# Fitting a nanobody to a DUF4258 domain-containing protein

One valine stood out on the target, a DUF4258 domain-containing protein: it sat on a strand where all three CDRs of the starting nanobody converged.

Target: MEPTPITDYILTPHAQWELSRRSLSEATIHAILSAPEQRFEVRPGRFVLQSKVVSAHPGKTVLVRVFVDVDRTPAEVVTAYQTSKIAKYWRDDR

Starting binder: EVQLVESGGGLVQAGGSLGLSCSASGLTVTQAIMGWYRQAPGKQREFVARISITGSTGYADTVKGRFTISRDNAKNTVYLQMNSLKPEDTAVYYCSSFSLADGLYWGQGTLVTVSS

Predicted structure:
């Protein structure tokens, strides 16, 4: 089943600050949320949308994870980060 | 400089087929998430298809089974084969690329018109 995108969202001021500190742009958030490889609920009303991407260090694959509260309109991006620990977070989809 | 150039758009009758191409320069198509989006008049741009860096593909429900995304790594080109076209597939189709190194890029778009 193809993961449902999230197109109607805002970033809170706190989320914007955190993303800036982590060098993750709003364009990155858009790229993940508009066409996520995986989407699942981490707790009631909060989803993670995530995709494998090539990192700024050439040849390295990382997972970008975007956390979104969908129990409000517009949805609110809570935080996002990239990680090299893909196996820890990647869901096996059979 | 990343550049994405779409081609292959045109007028086609319902039930027909059309192949789109996206020629990339300034990036390697296997090192970016490559995708196709479309925008119909008066509507928001919507996801159509994606091919991940590992080659796995994903499709919007509205096109699944009819559209196929692929890439030719030697030509640095991504394709969208569209079969069983419907009037509601009428839109400008955009190629996209994303990596953390380069960010998000869009092509200029190519118009597909499906007549009844």
């Amino acid at each position: 089943m193809e993961p449902t995108p999230i197109t109607d969202y805002i970033l809170t001021p706190h989320a914007q600050w955190e993303l800036s500190r982590r060098s993750l742009s709003e364009a990155t958030i858009h790229a993940i949320l508009s066409a996520p490889e995986q989407r699942f609920e981490v707790r009631p009303g909060r989803f993670v949308l995530q995709s494998k991407v090539v990192s700024a260090h050439p040849g390295k694959t990382v997972l970008v994870r975007v956390f979104v509260d969908v129990d409000r309109t517009p949805a609110e991006v809570v935080t996002a980060y990239q990680t090299s620990k893909i196996a820890k977070y990647w869901r096996d989809d059979r | 400089e990343v550049q994405l150039v779409e081609s292959g758009g045109g007028l086609v009758q319902a039930g027909g087929s059309l192949g789109l191409s996206c020629s990339a320069s300034g990036l390697t198509v296997t090192q970016a998430i490559m995708g196709w989006y479309r925008q119909a008049p008066g509507k928001q741009r919507e996801f159509v298809a994606r091919i991940s860096i590992t080659g796995s593909t994903g499709y919007a429900d509205t096109v699944k089974g009819r559209f196929t995304i692929s890439r030719d790594n030697a030509k640095n080109t991504v394709y969208l084969q569209m079969n069983s076209l419907k009037p509601e597939d009428t839109a400008v189709y955009y190629c996209s690329s994303f990596s953390l190194a380069d960010g998000l890029y869009w092509g200029q778009g190519t118009l597909v018109t499906v007549s009844s």

Every structure and outcome here reflects a computer prediction, and none was measured at the bench. Numbering runs sequentially along each chain, not by an antibody scheme. Mutations were always in the binder, and each mutant was compared with the baseline, the best design up to that point.

## The loops along the target's valine strand

F98M replaced a CDR3 ring that bridged the target's helix (T28, A31) and strand (V53). It appeared detrimental to predicted binding. Methionine kept only T28, and the binder shifted, pulling its I33 off target V53. A rigid ring probably spanned that gap better than a flexible chain.

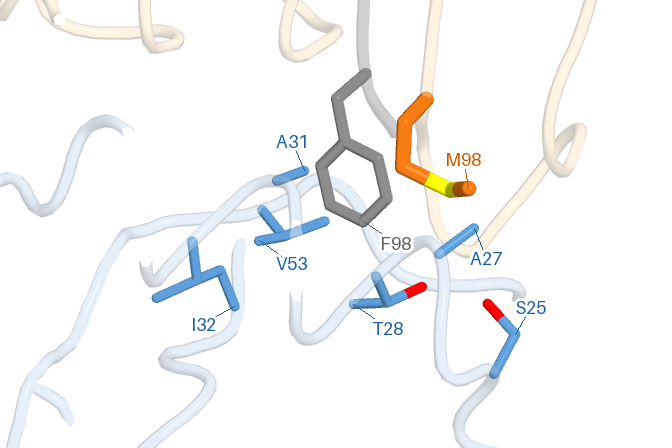
F98M near target T28, A31 and V53, with the old side chain gray, the new one orange and target residues blue. These views use one predicted model apiece and draw its polar contacts as dashes; only those that persist from model to model count as bonds in the text.

Next came Y59I with L100E. The backbone of Y59 in CDR2 had hydrogen-bonded to target E2, while L100 in CDR3 lay against target V53, S55 and V64 and paired backbones with V54. The computed outcome was a steep decline, with no reliable placement of the binder. Burying a charge among valines was the likelier culprit, though neither mutation was tested alone.

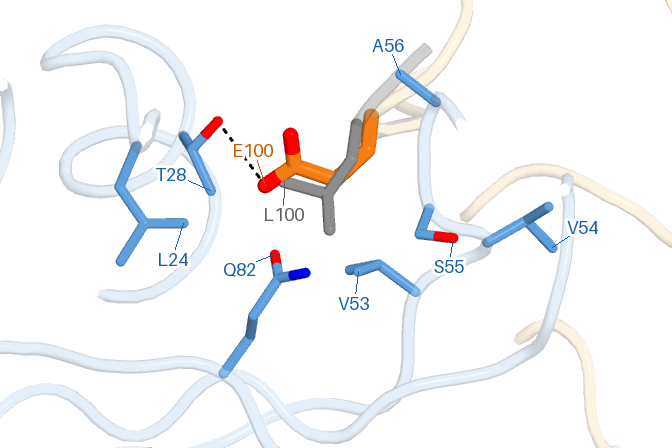
L100E beside target V53, V54 and S55.

I33L and I53F changed a CDR1 isoleucine touching target V53 and a CDR2 isoleucine touching target K52, V53, V54 and T61. For this pair, modelled binding was lower. Phenylalanine kept the same partners, whereas leucine made no lasting contact. Isoleucine's branching may have mattered at position 33, but either mutation could have contributed.

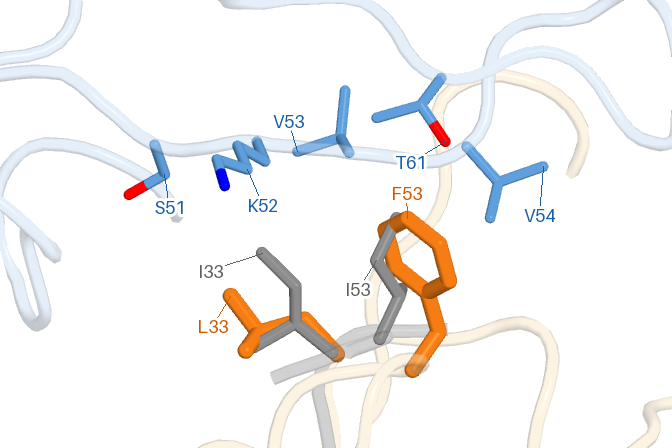
I33L and I53F near target K52, V53, V54 and T61.

## CDR2 and the end of the target's helix

I53V shortened that same CDR2 isoleucine, and the accompanying T54N replaced a threonine with no consistent partner. In silico, the pair raised affinity greatly and became the baseline. The binder settled into a new pose, with both residues hydrogen-bonding through their backbones to target E37. Binder N54 also rested against E37 and bonded to its backbone. Elsewhere, binder F47 and R50 reached target H30, while binder Y37 left target S34. The new polar anchor plausibly drove the gain.

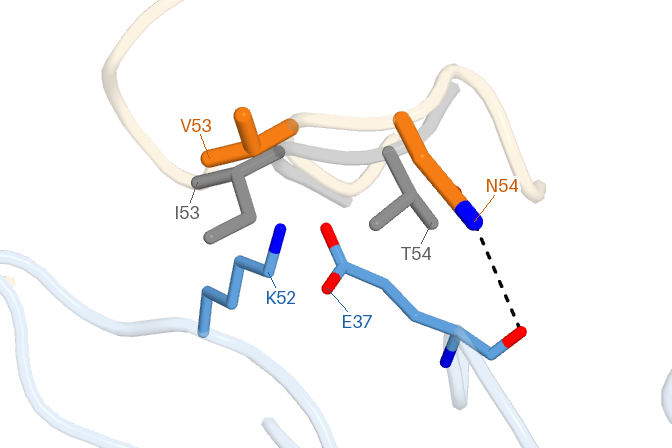
I53V and T54N near target E37 and K52, with the old binder overlaid on the new pose.

S52A removed the hydroxyl from a CDR2 serine that bonded to the backbone of target A35 and touched E37. It appeared beneficial to predicted binding and was kept. Alanine retained only the E37 contact, so perhaps that hydrogen bond had not repaid the cost of stripping water from the hydroxyl.

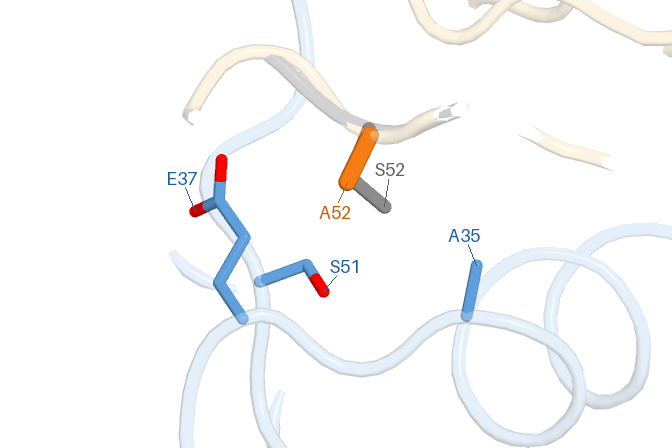
S52A beside target A35 and E37.

R50L replaced a CDR2 arginine that hydrogen-bonded to target H30 and S34 and lay across A31 and A35. The computed result was a large decline, leaving no dependable pose. Leucine could offer no side-chain hydrogen bonds, which this polar patch seemed to need.

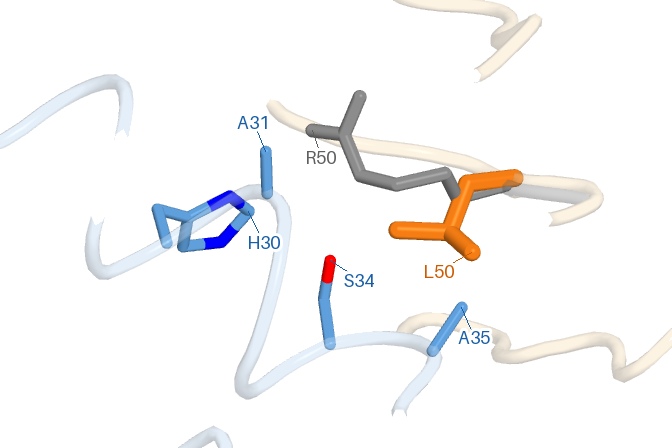
R50L overlaid on the earlier pose, near target H30, A31, S34 and A35.

## The CDR3 tip and the central face

For A101G, which removed a CDR3 methyl resting on target A56, predicted binding was steady, and alanine stayed. Glycine formed a backbone hydrogen bond with target S55, possibly offsetting the lost packing.

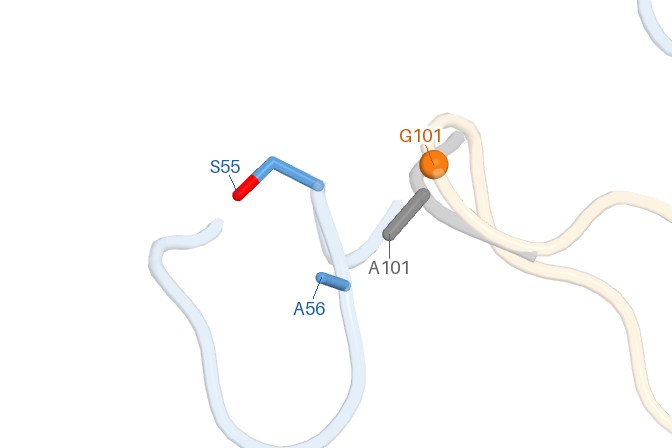
A101G beside target S55 and A56.

A101R put a long, charged side chain at the same spot by target A56. In silico, affinity hardly moved, so the baseline stood. Arginine simply touched A56 as well, suggesting an exposed position with room to spare.

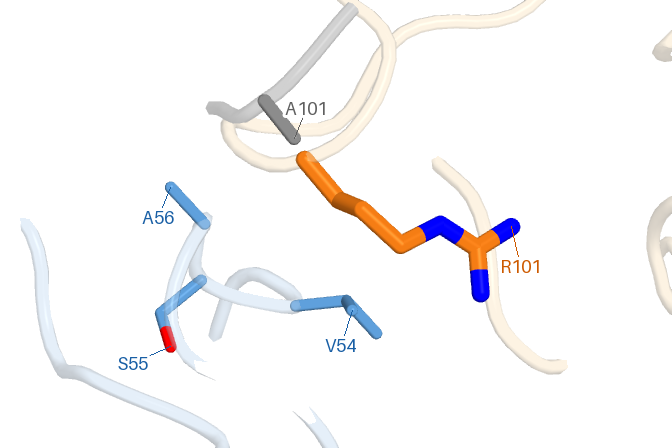
A101R near target V54, S55 and A56.

I33Y enlarged the CDR1 residue that leaned on target V53. It appeared severely detrimental to modelled binding. Tyrosine left V53 to touch target A35 and bond to its backbone, apparently a poor trade for compact hydrophobic packing. Leucine had lost the same valine contact earlier.

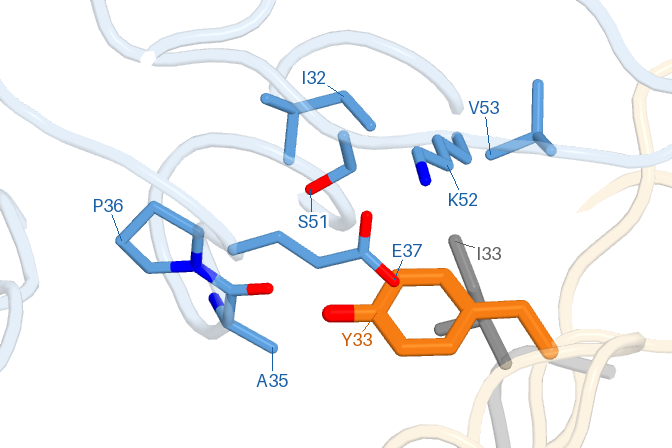
I33Y near target A35, E37 and V53.

R50S and L100F together altered the arginine holding target H30 and S34 and the leucine on the valine strand. The predicted outcome was a decline. Serine bonded to the backbone of target S34 and touched A35, but missed H30. Phenylalanine met target L24, T28 and V53 and lost the backbone pairing with V54, while binder F98 came off target V53. Either mutation could have been responsible.

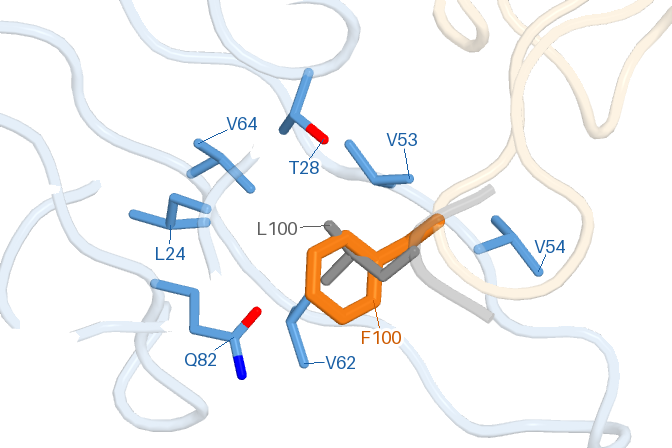
L100F near target L24, T28, V53 and V54.

## Around target E37 and V54

N54Y replaced the CDR2 asparagine engaging target E37. Computed binding was far lower, and no convincing pose emerged. The ring was probably too bulky for this close polar fit.

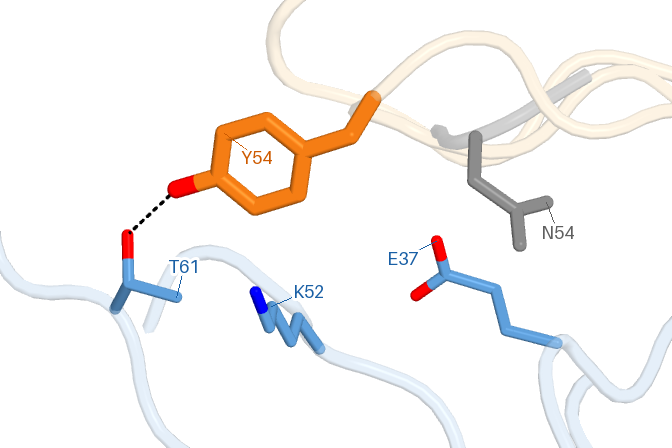
N54Y near target E37, K52 and T61.

N54T restored the original threonine at that E37 contact. In silico, affinity fell sharply. Threonine only grazed target E37 and K52, and the binder slid toward its starting arrangement, with its Y37 back on target S34 and its F47 and R50 off target H30. Because binder V53 remained, this reversion singled out asparagine as important to the newer pose, perhaps through its slim shape and amide group.

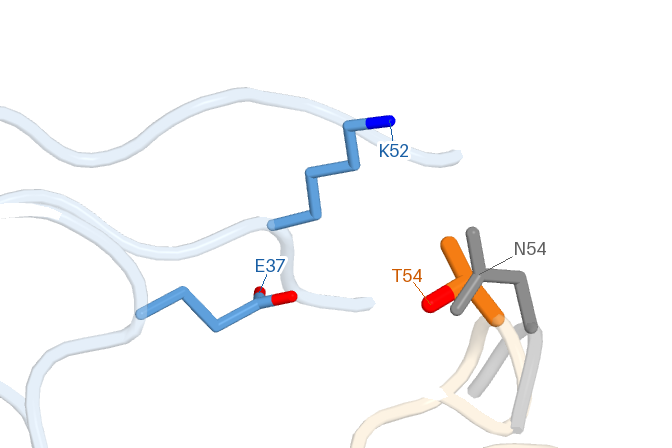
N54T near target E37 and K52, with the old binder overlaid on the new pose.

L100M swapped the CDR3 leucine touching target V53, S55 and V64 for an unbranched chain. It appeared harmful to predicted binding. Methionine kept those partners and the backbone bond to target V54, and even reached T28, so the contacts did not explain the loss. Ordering a floppier side chain may have carried a cost.

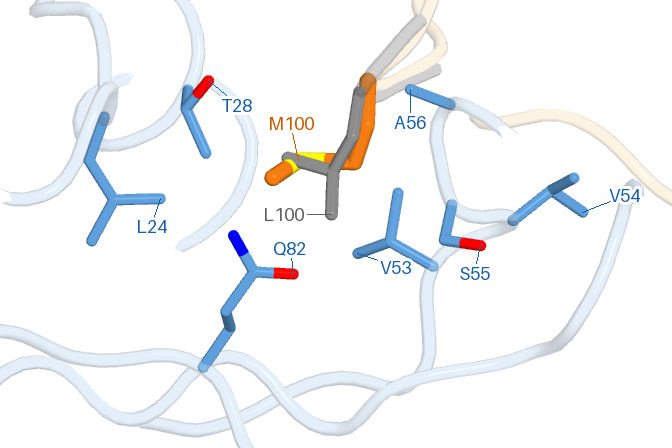
L100M near target T28, V53, V54 and S55.

G55K changed a CDR2 glycine that only brushed target E2. The modelled outcome was a large decline. Lysine brushed E2 just as lightly, leaving no explanation in the contacts. The loop might have needed a backbone bend that glycine adopts most easily.

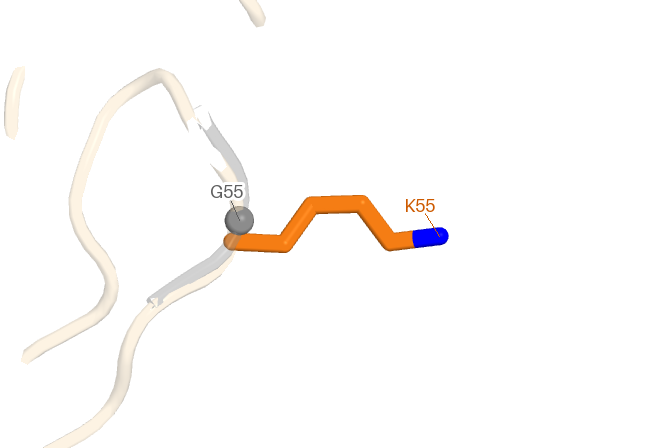
G55K on the binder, with no target residue near enough to draw.

For A52M, which lengthened the small CDR2 residue against target E37, predicted binding was much lower. The binder could no longer be placed with confidence. With alanine ahead of both serine and methionine, this looked like a cramped spot suited to a methyl group.

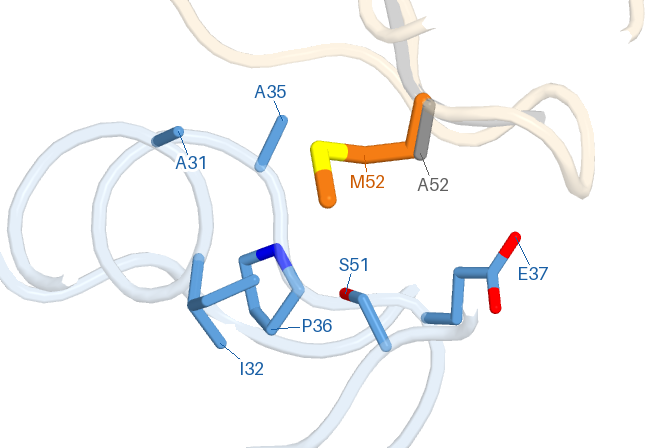
A52M overlaid on the earlier pose, near target A35, P36 and E37.

## The rim of the interface

A32Y put a ring on a CDR1 position that had no stable target contact. In silico, it raised affinity and joined the baseline. Tyrosine reached target V54, probably covering hydrophobic surface that alanine was too short to use.

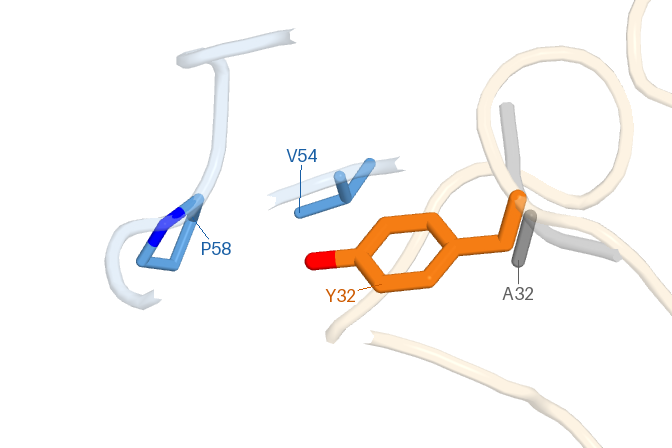
A32Y beside target V54 and P58.

S56T added a methyl to a CDR2 serine that skimmed target E2, P3, A35, P36 and E37. It appeared inconsequential for predicted binding and was not kept. Threonine sat more firmly against E2 and P36, but those peripheral contacts seemed to add little.

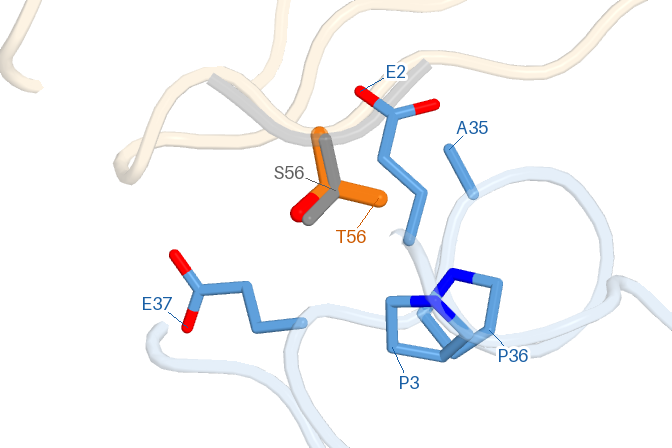
S56T near target E2, P3, P36 and E37.

## The whole interface

The best design carried A32Y, S52A, I53V and T54N, and was predicted to bind far better than the start, with a confidently modelled interface.

Final binder: EVQLVESGGGLVQAGGSLGLSCSASGLTVTQYIMGWYRQAPGKQREFVARIAVNGSTGYADTVKGRFTISRDNAKNTVYLQMNSLKPEDTAVYYCSSFSLADGLYWGQGTLVTVSS

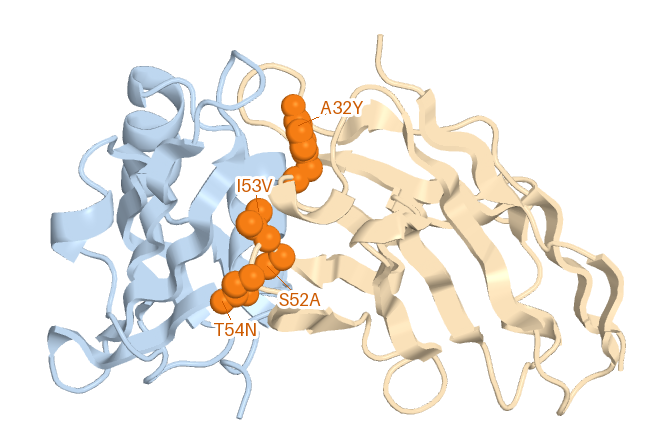
The final complex, with the target pale blue, the binder pale orange and side chains that differ from the start as orange spheres.

On the target's valine strand and neighboring helix, the predictions favored hydrophobic side chains of particular shapes: isoleucine at binder position 33, phenylalanine at 98, and leucine at 100 with its backbone paired to target V54. Tyrosine at 32 extended that patch.

In CDR2, they favored arginine at 50 to reach target H30 and S34, and a compact loop against target E37: alanine at 52, asparagine at 54 and glycine at 55. Binder V53 contributed a backbone bond there, although its side chain was never tested alone. Positions 56 and 101 tolerated the substitutions tried.

The predictions argued against bulk at binder positions 33, 52, 54 and 55, threonine at 54, methionine at 98 or 100, giving up the arginine at 50, and probably a charge at 100. An added contact or hydrogen bond did not by itself mean a better predicted fit.